The target is a putative pre-16S rRNA nuclease from Pseudomonadota. Its site combines nonpolar side chains on strands, loops and helices with a good deal of charge, much of it from arginine. The binder is a 64-residue minibinder, two helices joined by a loop. All structures and binding outcomes here are computed rather than measured.

Target sequence: MTVINFEDLCAGLAQDERLIGLDPGSKTIGVALSDVRLKVASPFGSITRGKLSGIVEQLGRIIIREEVGGLVIGLPLGEDGRMGRAAQAARDWAWSISDALGLPAALWDETLTTAETHDVLIHELDMSRKRRAQVIDRMAAARILQAALDSRS

Starting binder: MTDEKKKKLLEEFMDFQLAQMEIYMDIYVKLEKIGDGEVSDEYMDMLFEKMHDEFRAFEEKLNQ

The two are predicted to dock like this:
């Protein structure tokens, strides 16, 4: 399979298939899932970083259980929009994962996050700074996937 | 039910889940007497797993 633009990824999905969102920039790989109507992203959890085969095995179980037809992978561009080492690594990782899983993938620029509703709510909650960071970290993949889903409107 | 209305309900349900999660974390910190207010990764992971399970069940109900 290959890395393609997000519009083509969505066009190729079967009616009951979901998208999985991945945030490879964390200590673990953050995971989110779309609903079947491709409107809302929700956090799913995380998977262990390690060898590619272990990552593929963990993702493969999720893909089968949740009927996933494509991947949206975060692309950590620099503040100036340039492709740095982290972004190049994420792109290379996306190719490897897409090929190993046999599913198409799209890269999503993490600076294009427009889903502010949950950010506002999280900041309004009476949380310590550390607890807020724990929640935000686990929502990161969902924020990436939601931004991509919102681009379709 | 329209797709737009389903989206709105899913978003509202998630907002409710996040607010409820904060209450659970606050209780956890008080019961465990944790000085810095941070919850364990295990507890946080449990809360998010519950969030996913409930969200998926809610979606399925909306699509029936």
């Amino acid at each position: 399979m290959t890395v393609i633009n997000f519009e083509d990824l969505c066009a190729g999905l079967a009616q009951d298939e979901r998208l999985i969102g991945l945030d490879p920039g964390s200590k673990t790989i953050g995971v989110a899932l779309s609903d079947v109507r491709l409107k809302v992203a929700s956090p799913f959890g995380s998977i262990t970083r390690g060898k590619l085969s272990g990552i593929v095995e963990q993702l493969g179980r999720i893909i089968i259980r949740e009927e996933v037809g494509g991947l949206v992978i975060g692309l950590p561009l620099g503040e100036d929009g340039r492709m740095g080492r982290a972004a190049q690594a994420a792109r290379d990782w996306a190719w490897s994962i897409s090929d190993a899983l046999g599913l198409p993938a799209a890269l999503w620029d993490e600076t294009l996050t427009t889903a502010e509703t949950h950010d506002v709510l999280i900041h309004e909650l009476d949380m310590s700074r550390k607890r807020r960071a724990q929640v935000i970290d686990r929502m990161a993949a969902a924020r990436i996937l939601q931004a991509a889903l919102d681009s379709r409107s | 039910m329209t797709d737009e209305k389903k989206k709105k309900l899913l978003e509202e349900f998630m907002d409710f889940q996040l607010a409820q999660m904060e209450i659970y974390m606050d209780i956890y910190v008080k019961l465990e007497k944790i000085g810095d207010g941070e919850v364990s990764d295990e507890y946080m992971d449990m809360l998010f797993e519950k969030m996913h399970d409930e969200f998926r069940a809610f979606e399925e109900k909306l699509n029936q």

At the outset, the binder's first helix runs from target R37 and V40 past H118 to R131. Its second helix returns from target R138, across P43 and F44, to R18 and D35.

## Trial 1: position 45

The binder is changed by D45→E, and the predicted result is impaired binding. D45, on the second helix, forms a salt bridge with target R138, whereas glutamate finds no steady partner. Binder E22 also loses its bridge to target R131. The charge is unchanged, so the extra methylene probably misplaces the carboxylate. The starting design remains the incumbent.

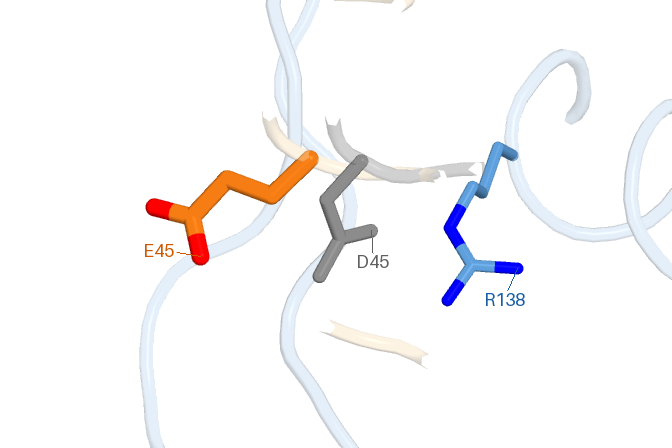
D45→E beside target R138, with the old side chain gray, the new one orange and the target blue. Throughout, dashed lines are the polar contacts of just the one model drawn; a bond that most other predictions lack is treated as absent in the text.

## Trial 2: positions 3 and 45

The thing to know about D3→E/D45→N is that it weakens the modelled interaction. Near the binder's N terminus, E3 keeps the salt bridge to target R37 and adds packing against it. N45 trades the R138 bridge for hydrogen bonds to target S46 and R138. The lost charge is a plausible cause, but the swaps are not separated, and neither is kept.

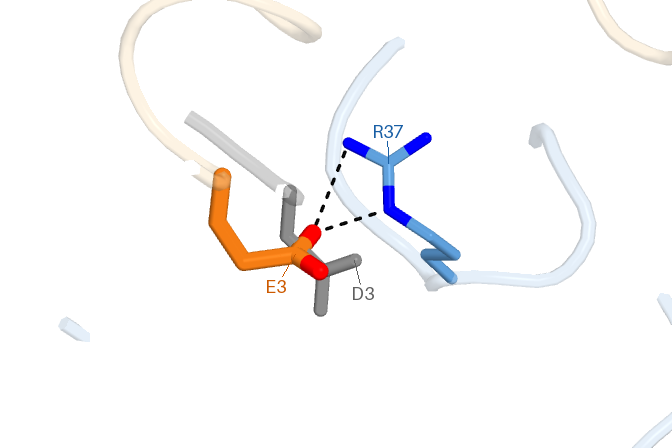
D3→E beside target R37.

## Trial 3: positions 11 and 14

Upon E11→Q/M14→V, the complex is predicted to form more readily. Both sit on the first helix. E11 only grazes target V40 and H118, while neutral Q11 rests against V40. M14 spans target S42, P43 and H118, and the shorter valine retains only H118.

Some packing is lost elsewhere, but the second helix gains: binder H52 meets target E66, F55 meets D35, and E59 packs against V36. The helices may be seating better, though neither swap can take the credit alone. This becomes the incumbent.

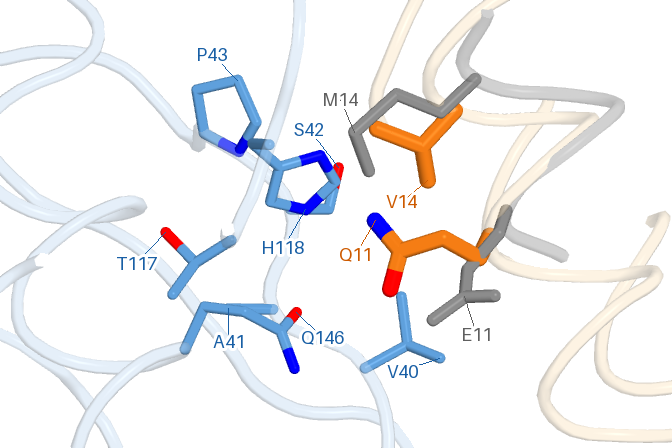
E11→Q/M14→V among target V40, A41, S42, P43 and H118.

## Trial 4: positions 15 and 45

As a variant of the incumbent, D15→T/D45→N is a weaker predicted binder. On the first helix, threonine leans on target L121 just as aspartate does. D45 has no steady partner in this incumbent, and N45 merely brushes target S46. These contacts do not explain the decline, and both swaps are dropped.

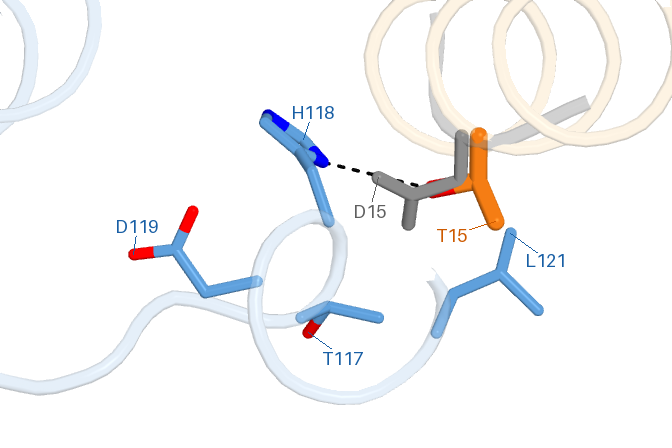
D15→T near target T117, H118, D119 and L121.

## Trial 5: position 15

The binder is changed by D15→T alone, and computed binding is impaired. Packing on target L121 persists, and binder L18, M25 and H52 even gain contacts, so the cause is unclear. Threonine's β-branch may suit the helix poorly, or it may not replace aspartate near target H118, to which D15 hydrogen-bonds in the starting design. D15 stays.

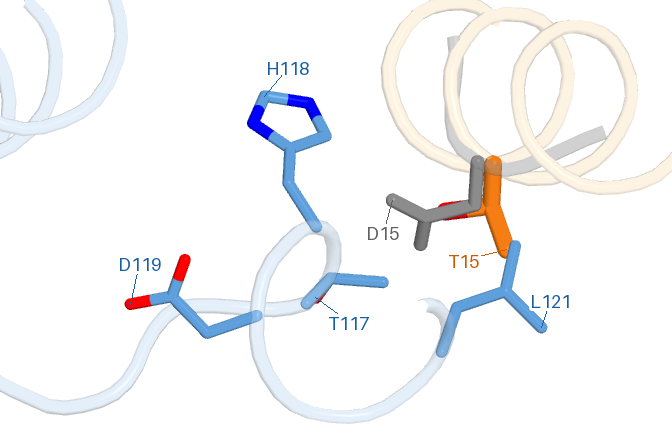
D15→T beside target H118 and L121.

## Trial 6: positions 11 and 14

The thing to know about Q11→R/V14→E is that it greatly weakens the predicted interaction. Q11 and V14 pack against target V40 and H118 respectively, but the variant cannot be placed reliably, so there are no new contacts to read. Burying a carboxylate where valine sat could be costly, although the arginine may contribute. The incumbent stands.

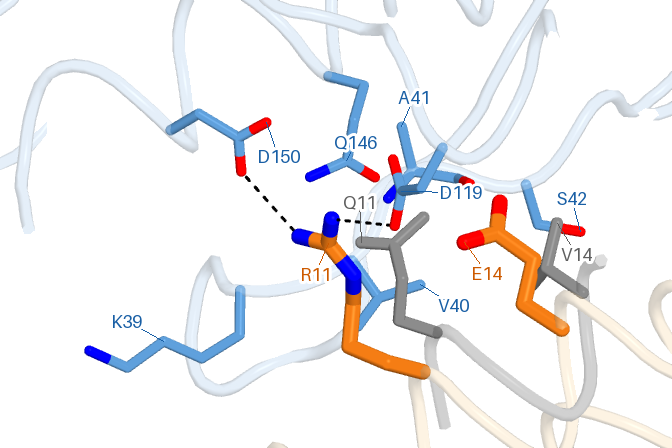
Q11→R/V14→E with target K39, V40, A41, S42, D119, Q146 and D150.

## Trial 7: position 63

Upon N63→Y, the modelled complex forms more readily. At the end of the second helix, asparagine hardly reaches target V36 and R37. Tyrosine lies against D35, V36 and R37 and hydrogen-bonds to D35. A broad ring with a polar tip seems well matched to this loop of mixed charged and nonpolar residues. Y63 joins Q11 and V14 in the new incumbent.

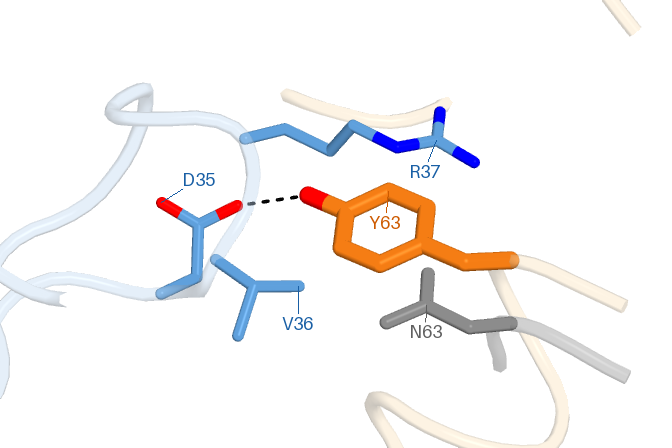
N63→Y at target D35, V36 and R37.

## Trial 8: position 33

As a variant of the incumbent, K33→G is expected to bind more weakly. Neither residue makes steady contact with the target from this position in the binder's loop. Glycine may loosen the connection between the helices, but that is conjecture. K33 is retained.

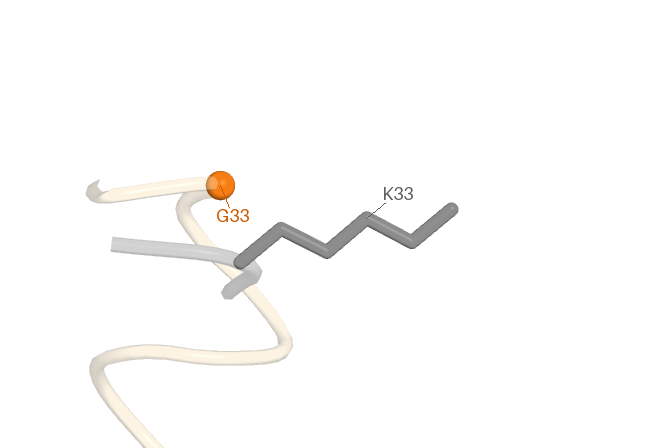
K33→G, with no target residue close enough to be drawn.

## Trial 9: positions 44 and 49

The binder is changed by M44→I/E49→T, with essentially no net effect on predicted binding. On the second helix, M44 packs against target Q134 and R138, while isoleucine shifts to R131 and V135. Position 49 has no steady partner either way. The first helix gains packing on target L125 and D126, but the binder's loop loses its hold on Q134, including V39's backbone hydrogen bond. Gains and losses may cancel, and the incumbent is unchanged.

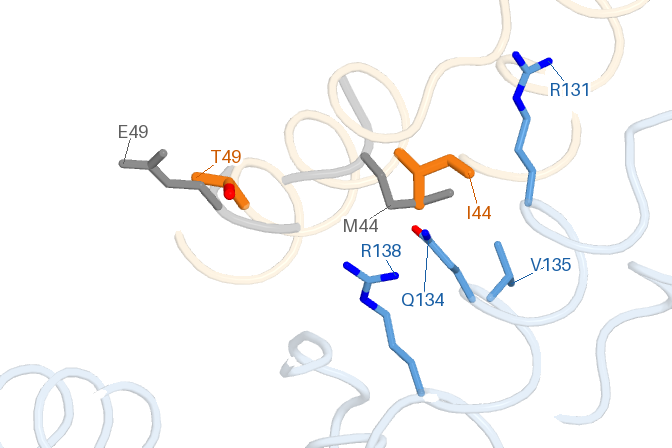
M44→I/E49→T with target R131, Q134, V135 and R138.

## Trial 10: positions 10 and 63

The thing to know about L10→D/Y63→L is that it sharply weakens the computed interaction. L10, on the first helix, packs against target D35 and V40. Aspartate turns instead to R37 and K39, forming salt bridges. L63 keeps V36 and R37 but loses D35. The whole binder shifts, and its K7 loses the bridge to target D150. The new charge pairs apparently cannot replace what is lost. Neither swap is kept.

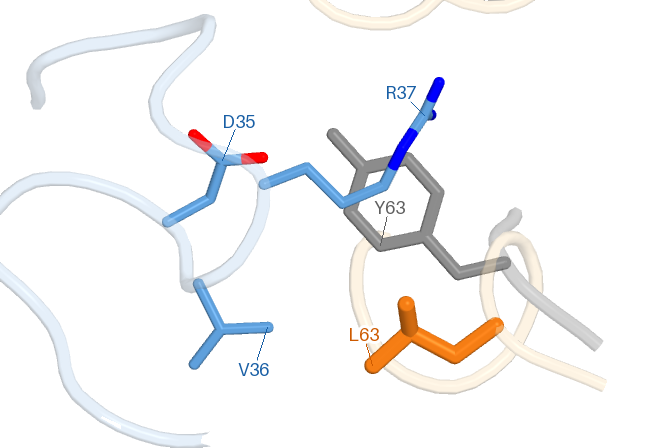
Y63→L at target D35, V36 and R37.

## Trial 11: positions 11 and 22

Upon Q11→K/E22→R, the complex is predicted to form about as readily. Lysine packs on target V40 as glutamine does. Farther along the first helix, E22 rests on target L125, while arginine only skims E124 and L125. Tolerance of a positive charge at 11 hints that V14→E was the larger problem in trial 6, though lysine is not arginine. The incumbent stays.

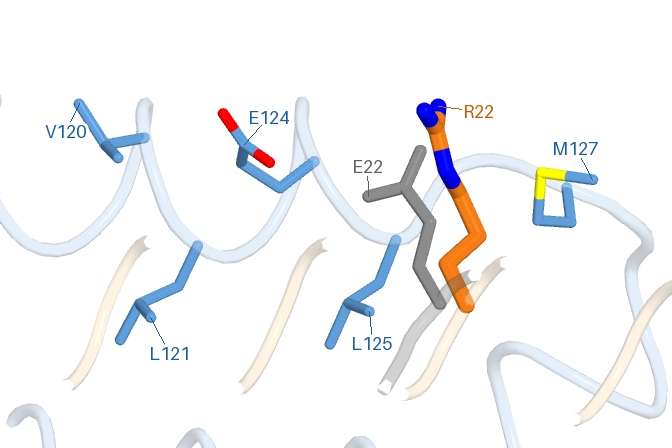
E22→R near target V120, L121, E124, L125 and M127.

## Trial 12: positions 7 and 14

As a variant of the incumbent, K7→D/V14→N is a far weaker predicted binder. K7, on the first helix, packs on target K39 and pairs with D150. Aspartate pairs with R37 instead and comes close to the like-charged D35. V14 only lightly touches target V40 through P43 in this incumbent, while asparagine packs on V40 and hydrogen-bonds to the A41 backbone. Binder Y63 also loses its packing on D35. Either the charge reversal or the polar group at 14 could be responsible, and both are discarded.

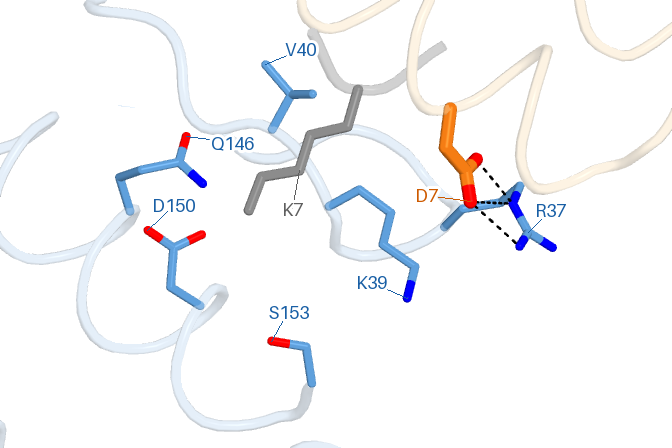
K7→D near target R37, K39, V40 and D150.

## Trial 13: position 45

The binder is changed by D45→N alone, and modelled binding is impaired. Both residues make only glancing contact with target R138, and binder E38 loses its packing on target Q134. Local contacts explain little, but with trial 1 this suggests that aspartate's charge and length both matter. D45 remains.

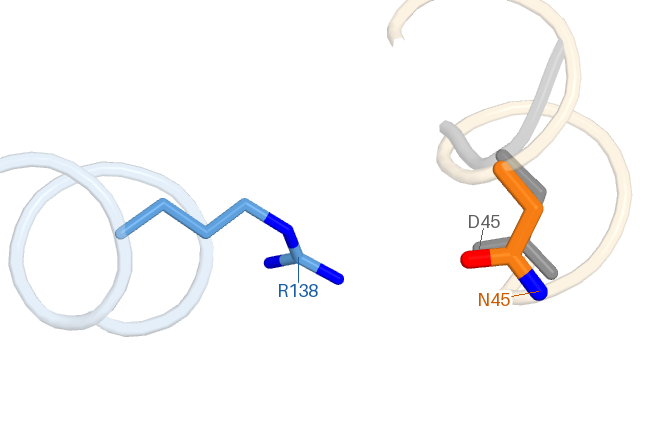
D45→N beside target R138.

## Trial 14: position 10

The thing to know about L10→H is that it severely weakens the predicted interaction. Leucine's packing on target D35 and V40 gives way to a variant with no dependable placement. Histidine is flat and polar, and together with the aspartate in trial 10 it suggests that this spot needs an aliphatic side chain. L10 stays.

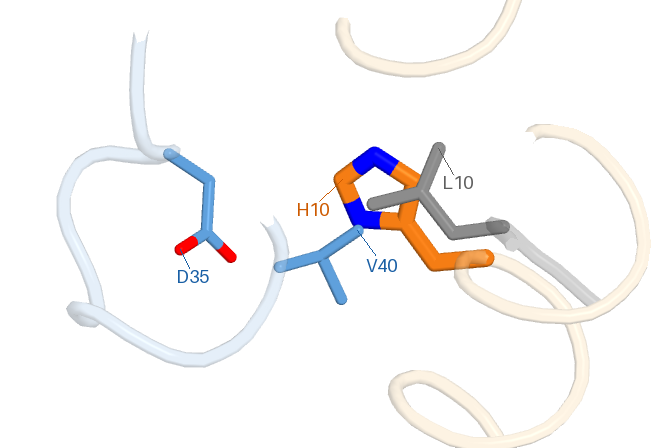
L10→H with target D35 and V40.

## Trial 15: positions 18 and 63

Upon L18→Q/Y63→N, the computed complex forms much less readily. L18, midway along the first helix, packs on target M139, whereas glutamine moves to P43. N63 hydrogen-bonds to target R37 but gives up tyrosine's packing and its bond to D35. The reversion undoes the favorable swap of trial 7, and losing the leucine–methionine contact may add to the cost. The incumbent holds.

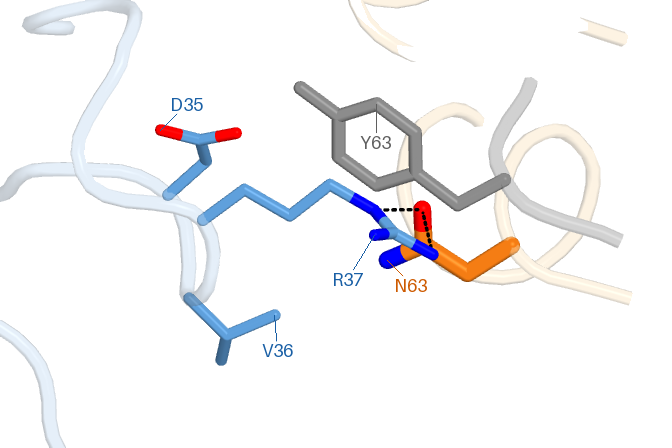
Y63→N at target D35, V36 and R37.

## Trial 16: position 59

As a variant of the incumbent, E59→K is expected to be a much weaker binder. From the second helix, E59 forms a salt bridge with target R18, hydrogen-bonds to the V36 backbone, and packs on D35 and V36. The lysine variant has no reliable bound position. Although target D35 is close by, the pairing with R18 and the backbone bond probably matter more, and lysine would repel that arginine. E59 is kept.

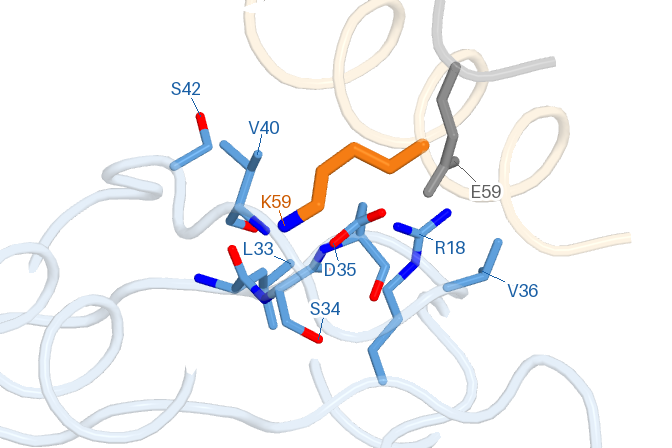
E59→K laid onto the incumbent's pose, near target R18, L33, D35, V36, V40 and S42.

## What the target wants

The best design overall is that of trial 7, carrying E11→Q/M14→V/N63→Y. It is predicted to bind better than the start, with a confidently modelled interface.

Final binder: MTDEKKKKLLQEFVDFQLAQMEIYMDIYVKLEKIGDGEVSDEYMDMLFEKMHDEFRAFEEKLYQ

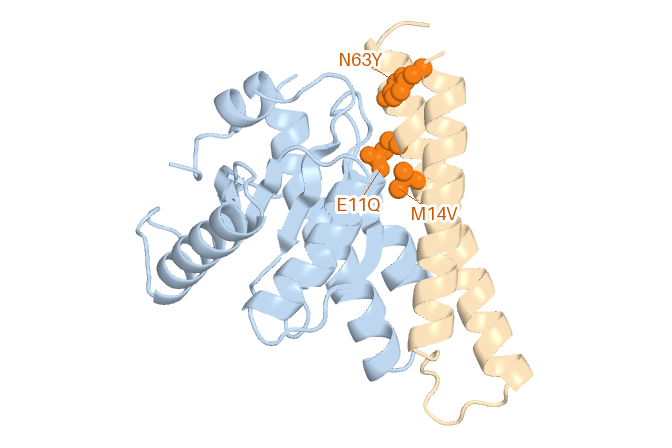
The whole final complex, with the target pale blue, the binder pale orange and side chains that differ from the start as orange spheres.

The predictions favor a firm hold on the target's D35–V40 loop and neighboring R18. On the binder, that means aliphatic L10, acidic E59, and a tyrosine at 63 that both packs and hydrogen-bonds. They also favor small, nonpolar V14 with glutamine or lysine at 11, K7 opposite target D150, and L18 against target M139, though these were tested only in pairs. Binder F48, M51, H52 and F55 cover target S42–F44 but were never varied.

The predictions argue against polar residues at binder position 10, a positive charge at 59 and, less certainly, polar residues at 14. They also favor leaving D15, K33 and D45 alone, however sparse their contacts. New salt bridges to target R37 or K39 appear a poor trade when they cost existing packing or charge pairs.